# Substitutions in a nanobody designed against a universal stress protein

Target, a universal stress protein from a Rubrobacteraceae bacterium: MSDFPAKILVATDGSEDAMLAARTAISLVHDTGAELHIVHVGPKHVYPPPTAGPTPPTGTDQELRQEAQGVLDWQVNEIKKAGGEITKAHLRMGRPSEEILHLSEEITAGLIVVGNQGLGRGFSRMRRFLMGSVSEKVSRYARCSVMVVRRDLYERPPT

Starting nanobody (numbered sequentially along the chain): EVQLVESGGGLVQTGDSLRLSCAASGSIGLILISAWFRQAPGKQRELVARVEVYGGTDYADFAKVRFTISRDTAKQTVYLQMSSLRPEDTAVYYCAVRVPLGSYWGQGTQVTVSS

Predicted starting complex, target first:
Amino acid sequence: MSDFPAKILVATDGSEDAMLAARTAISLVHDTGAELHIVHVGPKHVYPPPTAGPTPPTGTDQELRQEAQGVLDWQVNEIKKAGGEITKAHLRMGRPSEEILHLSEEITAGLIVVGNQGLGRGFSRMRRFLMGSVSEKVSRYARCSVMVVRRDLYERPPT
Amino acid sequence: EVQLVESGGGLVQTGDSLRLSCAASGSIGLILISAWFRQAPGKQRELVARVEVYGGTDYADFAKVRFTISRDTAKQTVYLQMSSLRPEDTAVYYCAVRVPLGSYWGQGTQVTVSS
Repeated sequence: MSDFPAKILVATDGSEDAMLAARTAISLVHDTGAELHIVHVGPKHVYPPPTAGPTPPTGTDQELRQEAQGVLDWQVNEIKKAGGEITKAHLRMGRPSEEILHLSEEITAGLIVVGNQGLGRGFSRMRRFLMGSVSEKVSRYARCSVMVVRRDLYERPPT
Repeated sequence: EVQLVESGGGLVQTGDSLRLSCAASGSIGLILISAWFRQAPGKQRELVARVEVYGGTDYADFAKVRFTISRDTAKQTVYLQMSSLRPEDTAVYYCAVRVPLGSYWGQGTQVTVSS
């Protein structure tokens, strides 16, 4: 009890694995009384070169933030429906692994909980994925413990 | 109960363009991925294109140049613009939507490209 981290940070992108991570964190909080923090990281536009490189971003910064808030709000609602009490929900804009790591240090999280893979798993041309890039980078560079939550393969069409 | 409804299929000639649409019959909630698949007779169903919640796209090699996936988030609608159609594009085209806890699939729309 007293050895368990006081603050748990769950990262979500709305994926199935992120939802499983959230459910695991709810159980841990219920058993330990830890604070439950949730983060969603939405994408941030960078200024394109004047005449070279990719086309301009298709959405405004405001539109991207609004979409990101929607993902976070959805996840917050699902946690509440599952009986979780959220201490704080955080919206960040930027690179997911970087923002998750920065936030974990800002709040002094003792545990980060992430899904194994993000959105890239759904409807993929690849049948199998190993650990996603966000979960891999968070696990490698976090200054606290990281839990990577996995799911069954039954959600994929057989080949 | 939510249904995905495809439209825009039909019979066209080689070189023609065609726009497929897929709309939800009710509120799906949070859509994470929208996708188009196709299945020609006697072949496996294959991904044509997908678009993620923030607009990231992925295309099959045969589709990269000639097809464009897009979506209208407010209308819960996904589109597939097909250009320079060829007889080998003849297939049933299926719309699919991934939500956090599962997927929805349309019934498919036939696209037939004649010589």

All structures and effects on binding were computed, and none was tested experimentally.

## 1. V53N

The CDR2 substitution V53N lowered predicted affinity and was not retained. It made a hydrophobic side chain polar, but neither this variant nor the starting design could be placed reliably on the target, so contacts offered no explanation.

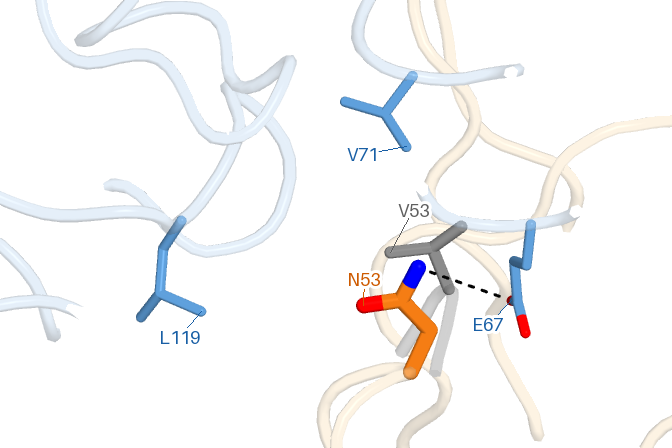
V53N with target Glu67, Val71 and Leu119, showing the old side chain in gray, the new one in orange and target residues in blue. Each close-up shows one of several predicted models, with close polar atoms joined by dashes; the text counts only contacts that most of the models share.

## 2. Y54E

Variant Y54E behaved as a compromised binder in the predictions, leaving the starting design as the incumbent. A carboxylate replaced an aromatic ring in CDR2, but with both binding modes uncertain, the loss could not be traced.

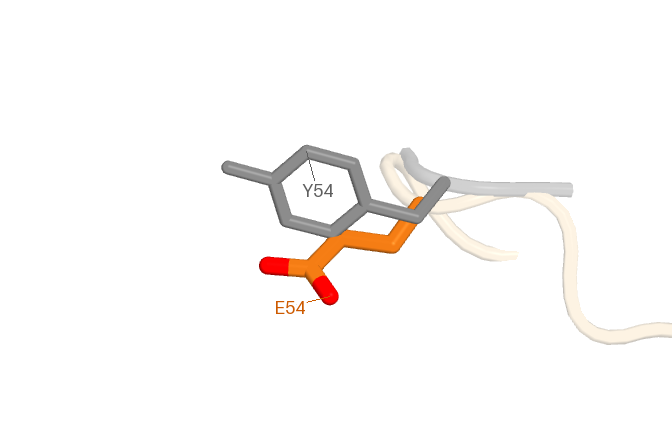
Y54E, with the previous binder superimposed on the new pose and no target residue close enough to draw.

## 3. V97Y and R98K

Together, V97Y and R98K in CDR3 boosted predicted binding and were carried forward. The complex was now well defined. Binder Lys98 formed a salt bridge with target Glu16 and lay against target Phe123, a setting suited to its charged tip and aliphatic stem. Binder Tyr97 only grazed the same ring. Neither substitution could be credited alone.

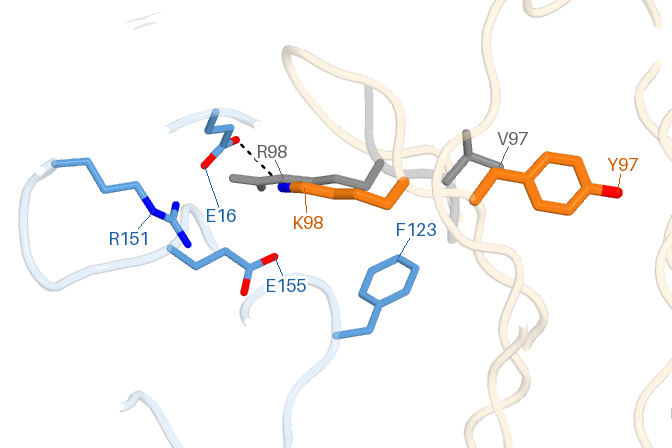
V97Y and R98K with target Glu16, Phe123, Arg151 and Glu155.

## 4. P100G

As modeled, the P100G variant looked neither better nor worse than the incumbent and was not kept. In CDR3, Pro100 had rested against target Trp74, which glycine scarcely reached. New packing by binder Arg50 and Lys98 on the target's Gly120–Phe123 segment may have compensated.

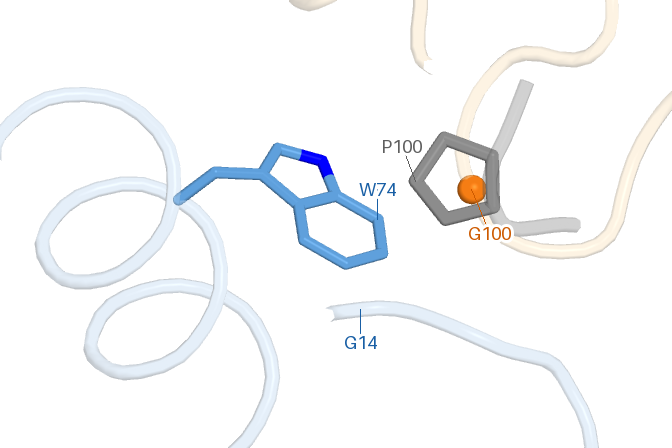
P100G with target Gly14 and Trp74.

## 5. Y54V

With Y54V, the nanobody was predicted to bind far worse, and the incumbent stood. Binder Tyr54 had hydrogen-bonded to target His40 and the Ala68 backbone while nestling among target Gly42, Pro43 and Glu67. Valine lacks both the hydroxyl and the reach, which probably explained why the variant had no reliable binding mode.

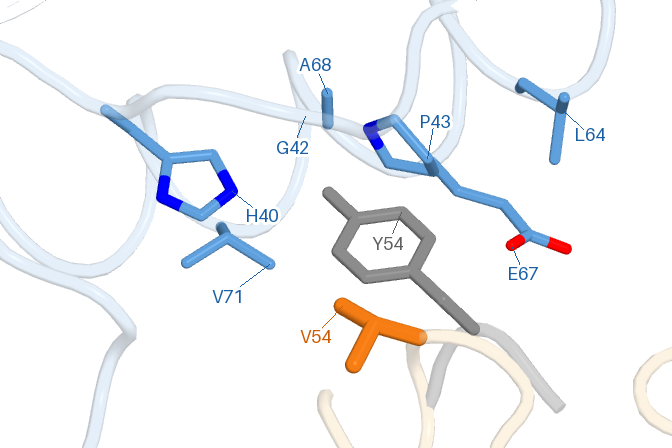
Y54V superimposed on the earlier pose, with target residues including His40, Gly42, Pro43, Glu67 and Ala68.

## 6. P100F

The computed effect of P100F was to lower affinity, and it was discarded. Whereas binder Pro100 had met target Trp74, the variant could not be positioned with confidence. A bulky ring may have been hard to accommodate beside that helix.

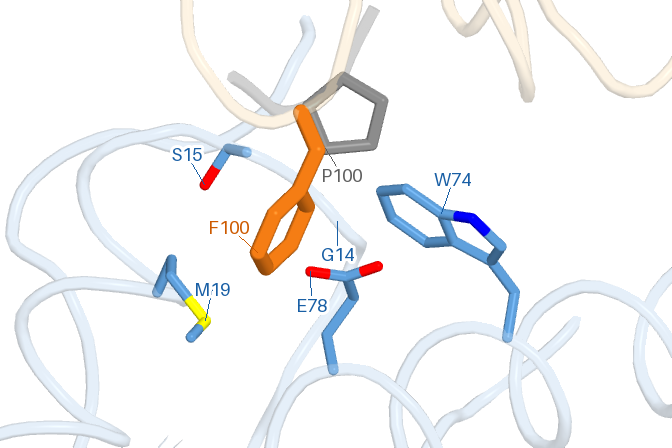
P100F with target Gly14, Ser15, Met19, Trp74 and Glu78.

## 7. Y59F

Variant Y59F was predicted to be equivalent to the incumbent and was not adopted. Neither ring at this CDR2 position made persistent contact with the target, so the hydroxyl appeared dispensable, although contacts of nearby binder Tyr54 and Thr57 shifted.

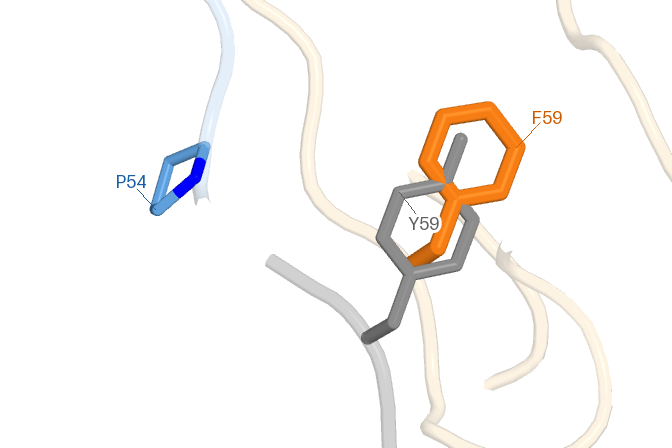
Y59F with target Pro54.

## 8. G29S and G56R

In this binder, G29S and G56R jointly strengthened modeled binding and entered the incumbent. Neither glycine had engaged the target steadily. In CDR1, Ser29 now brushed target Trp74, while in CDR2, Arg56 packed against target Tyr47 and shared a backbone-to-backbone hydrogen bond with it. Their contributions were not separated.

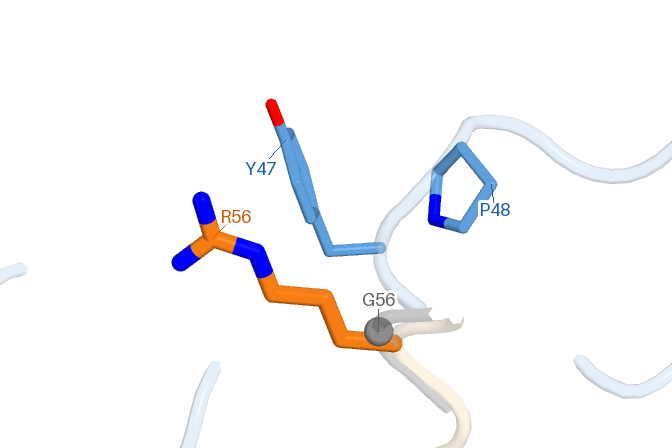
G56R with target Tyr47 and Pro48.

## 9. L30I

The L30I variant looked no different from the incumbent in predicted binding and was set aside. Both isomers at this CDR1 position covered target Val71 and Trp74. Elsewhere, binder Arg56 lost its backbone hydrogen bond and Lys98 its salt bridge, without evident net cost.

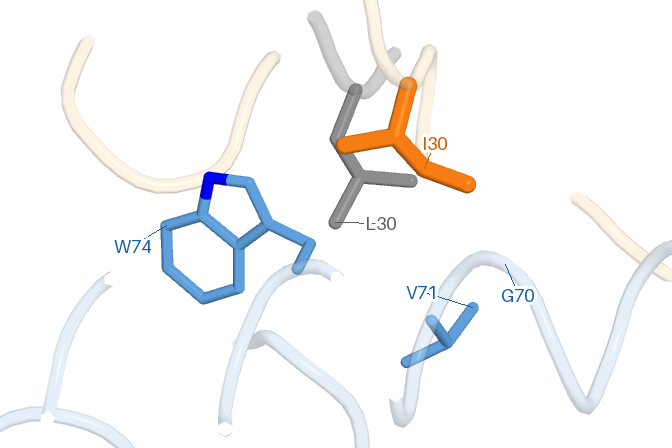
L30I with target Gly70, Val71 and Trp74.

## 10. L30H and K98A

With L30H and K98A, the nanobody was expected to bind worse, and neither was kept. Binder His30 still met target Trp74 but exchanged target Val71 for Gly70. Binder Ala98 still met target Phe123 but could not pair with target Glu16. Poorer hydrophobic packing, the missing charge or both could have been responsible.

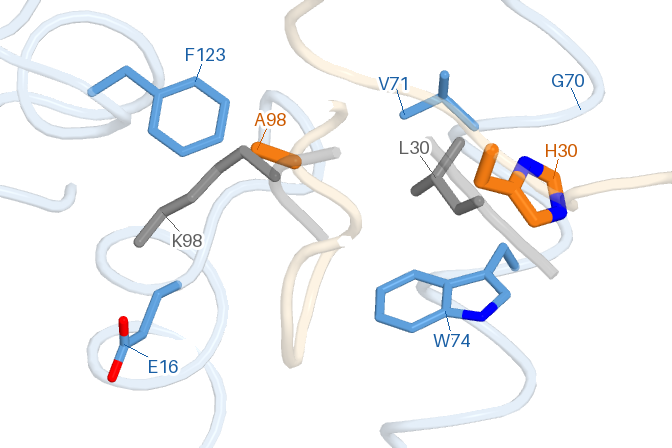
L30H and K98A with target Glu16, Gly70, Val71, Trp74 and Phe123.

## 11. P100G

Made in the incumbent carrying G29S and G56R, P100G raised predicted affinity and was retained. Proline's packing against target Trp74 gave way to glancing contacts with target Gly14, Glu16 and Trp74. Binder Arg50 gained packing against target Gly120, while binder Arg56 lost its backbone hydrogen bond. Glycine may have let CDR3 relax, but its neutrality in variant 4 suggested a dependence on background that the contacts did not explain.

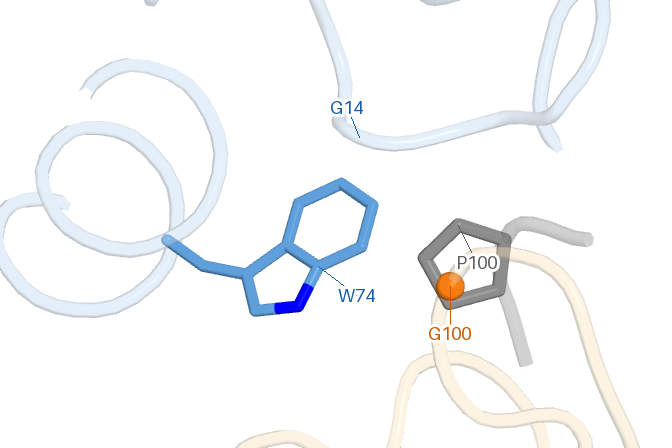
P100G with target Gly14 and Trp74.

## 12. L30I and S103D

The variant combining L30I and S103D behaved as an improved binder in the predictions and became the incumbent. Binder Ile30 touched target Gly70 as well as Val71 and Trp74, and binder Leu32 also reached that tryptophan, suggesting a closer fit along the helix. In CDR3, Asp103 lay against target Phe123 as serine had. Binder Glu52 replaced Arg50 in hydrogen bonding to the backbone of target Gly120.

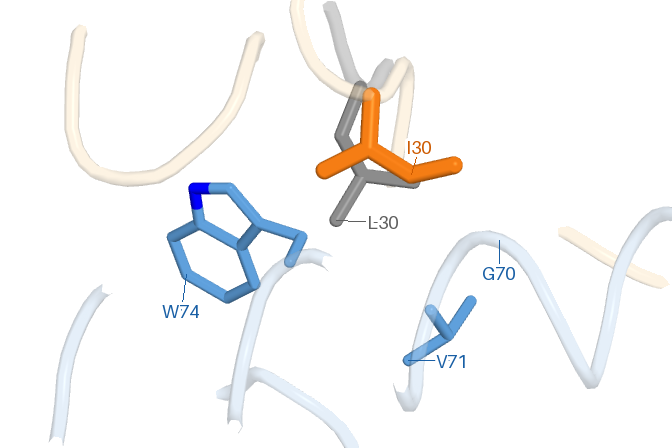
L30I with target Gly70, Val71 and Trp74.

## 13. E52D

In this binder, E52D boosted computed binding and was carried forward. The shorter CDR2 side chain gave up glutamate's contacts with target Leu119 and Gly120, and binder Arg50 regained its hydrogen bond to the latter's backbone. Arginine is a natural donor to a backbone carbonyl, so making room for it may have helped. Binder Val53 and Arg56 also gained packing against target Val71 and Val46, respectively, although framework salt bridges to target Glu67 and Arg125 disappeared.

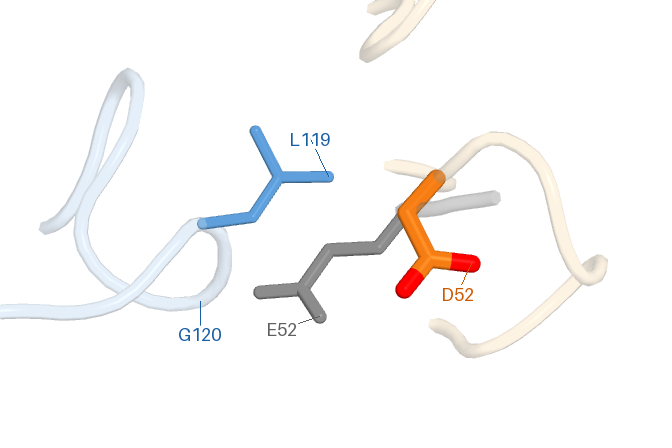
E52D with target Leu119 and Gly120.

## 14. S29D and I33S

As modeled, the variant with S29D and I33S in CDR1 looked like a worse binder than the incumbent and was dropped. Binder Ile33 had covered target Leu119, Gly122 and Phe123, whereas the small, polar serine only skimmed the last. Binder Asp29 gained a hydrogen bond to target Trp74 but approached negatively charged target Glu78. Lost packing and repulsion were both plausible causes.

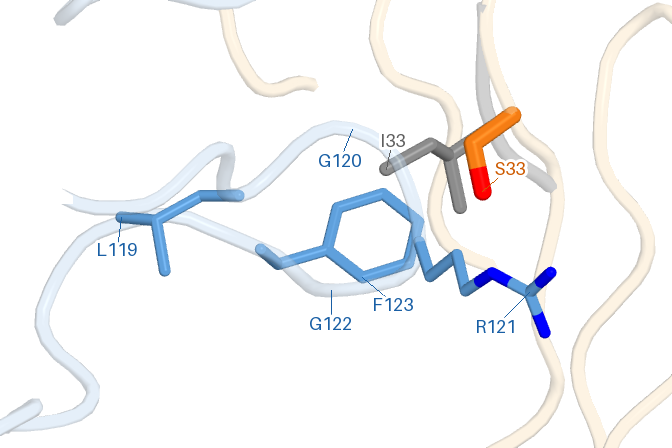
I33S with target Leu119, Gly120, Arg121, Gly122 and Phe123.

## 15. I33L and Y97K

With I33L and Y97K, the nanobody was predicted to bind about equally well, so the incumbent remained. Binder Leu33 lost target Leu119 but held target Gly122 and Phe123, and binder Lys97 was as marginal a contact as tyrosine. Another aliphatic side chain apparently sufficed at position 33, at least in this pairing.

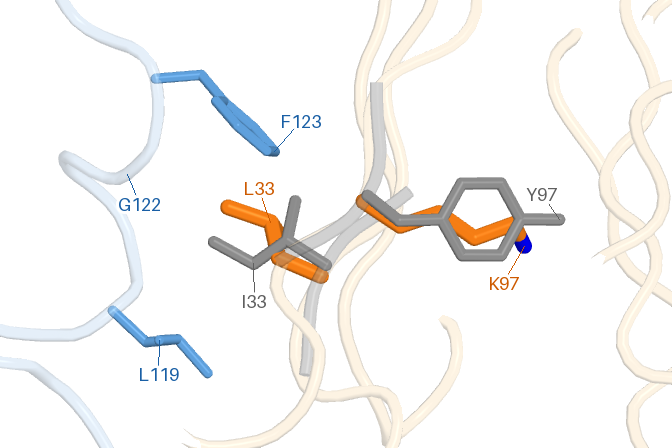
I33L and Y97K with target Leu119, Gly122 and Phe123.

## 16. I30L

The reversion I30L lowered predicted affinity, and isoleucine stayed. Binder Leu30 still contacted target Val71 and Trp74, but binder Leu32 lost its packing against that tryptophan. The β-branched isoleucine may have helped position its neighbor, though only in this later background, since the isomers were equivalent in variant 9.

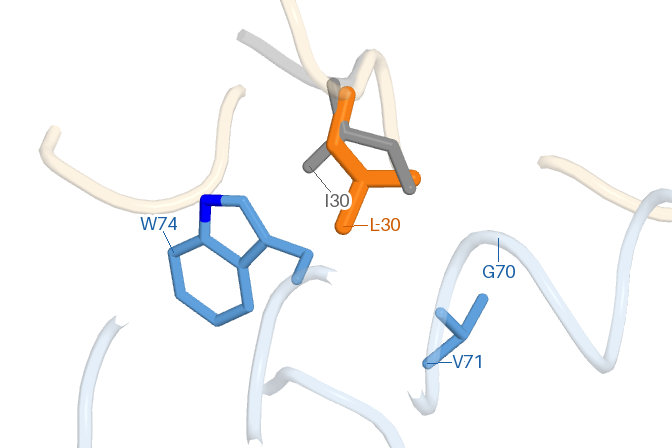
I30L with target Gly70, Val71 and Trp74.

## 17. I33F and Y97G

The variant carrying I33F and Y97G was predicted to be a severely compromised binder and was rejected. Binder Phe33 kept target Phe123 but lost target Leu119 and Gly122. Binder Ala35 and Leu101 also parted from target Phe123 and Met19, respectively. The larger ring may have fitted poorly, or glycine may have loosened the base of CDR3 despite that position's minimal target contact.

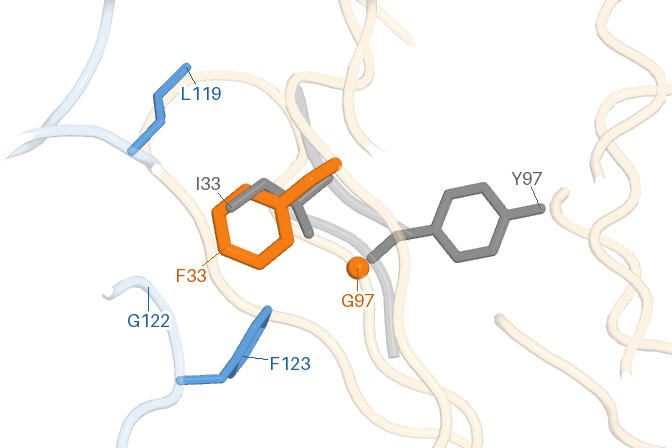
I33F and Y97G with target Leu119, Gly122 and Phe123.

## Final design and target preferences

The best design was variant 13, carrying G29S, L30I, E52D, G56R, V97Y, R98K, P100G and S103D. It had a confidently modeled interface and was predicted to bind far better than the starting nanobody.

Final sequence: EVQLVESGGGLVQTGDSLRLSCAASGSISIILISAWFRQAPGKQRELVARVDVYGRTDYADFAKVRFTISRDTAKQTVYLQMSSLRPEDTAVYYCAYKVGLGDYWGQGTQVTVSS

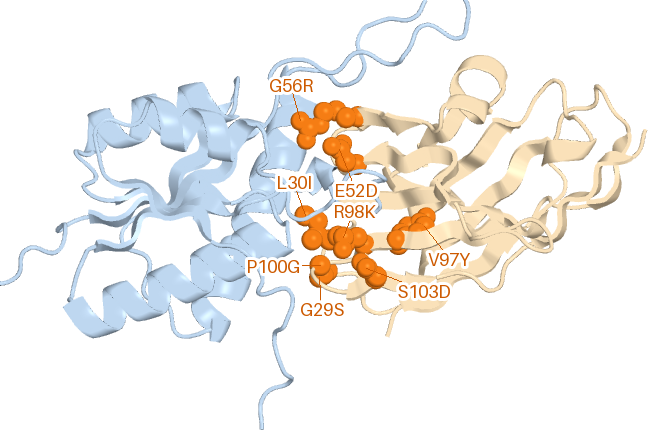
The final complex, with the target in pale blue, the binder in pale orange and side chains differing from the start as orange spheres.

The predictions favored hydrophobic coverage of two target patches. Binder Ile30, Leu32, Val53 and Leu101 covered the helical surface around target Val71 and Trp74, while binder Ile33, Ala35, Phe37 and Ala96 gathered around target Phe123 in a loop. The preferred polar partners were binder Tyr54 for target His40, binder Arg50 for the backbone of target Gly120, and binder Lys98 for target Glu16. In later backgrounds, the models also favored isoleucine at binder position 30, the shorter acid at 52 and glycine at 100.

The predictions disfavored replacing binder Tyr54 with valine or glutamate, or introducing asparagine at 53 or phenylalanine at 100. Paired substitutions argued, less conclusively, for keeping binder positions 30 and 33 aliphatic and 98 positively charged, and for avoiding an acid at 29 or glycine at 97.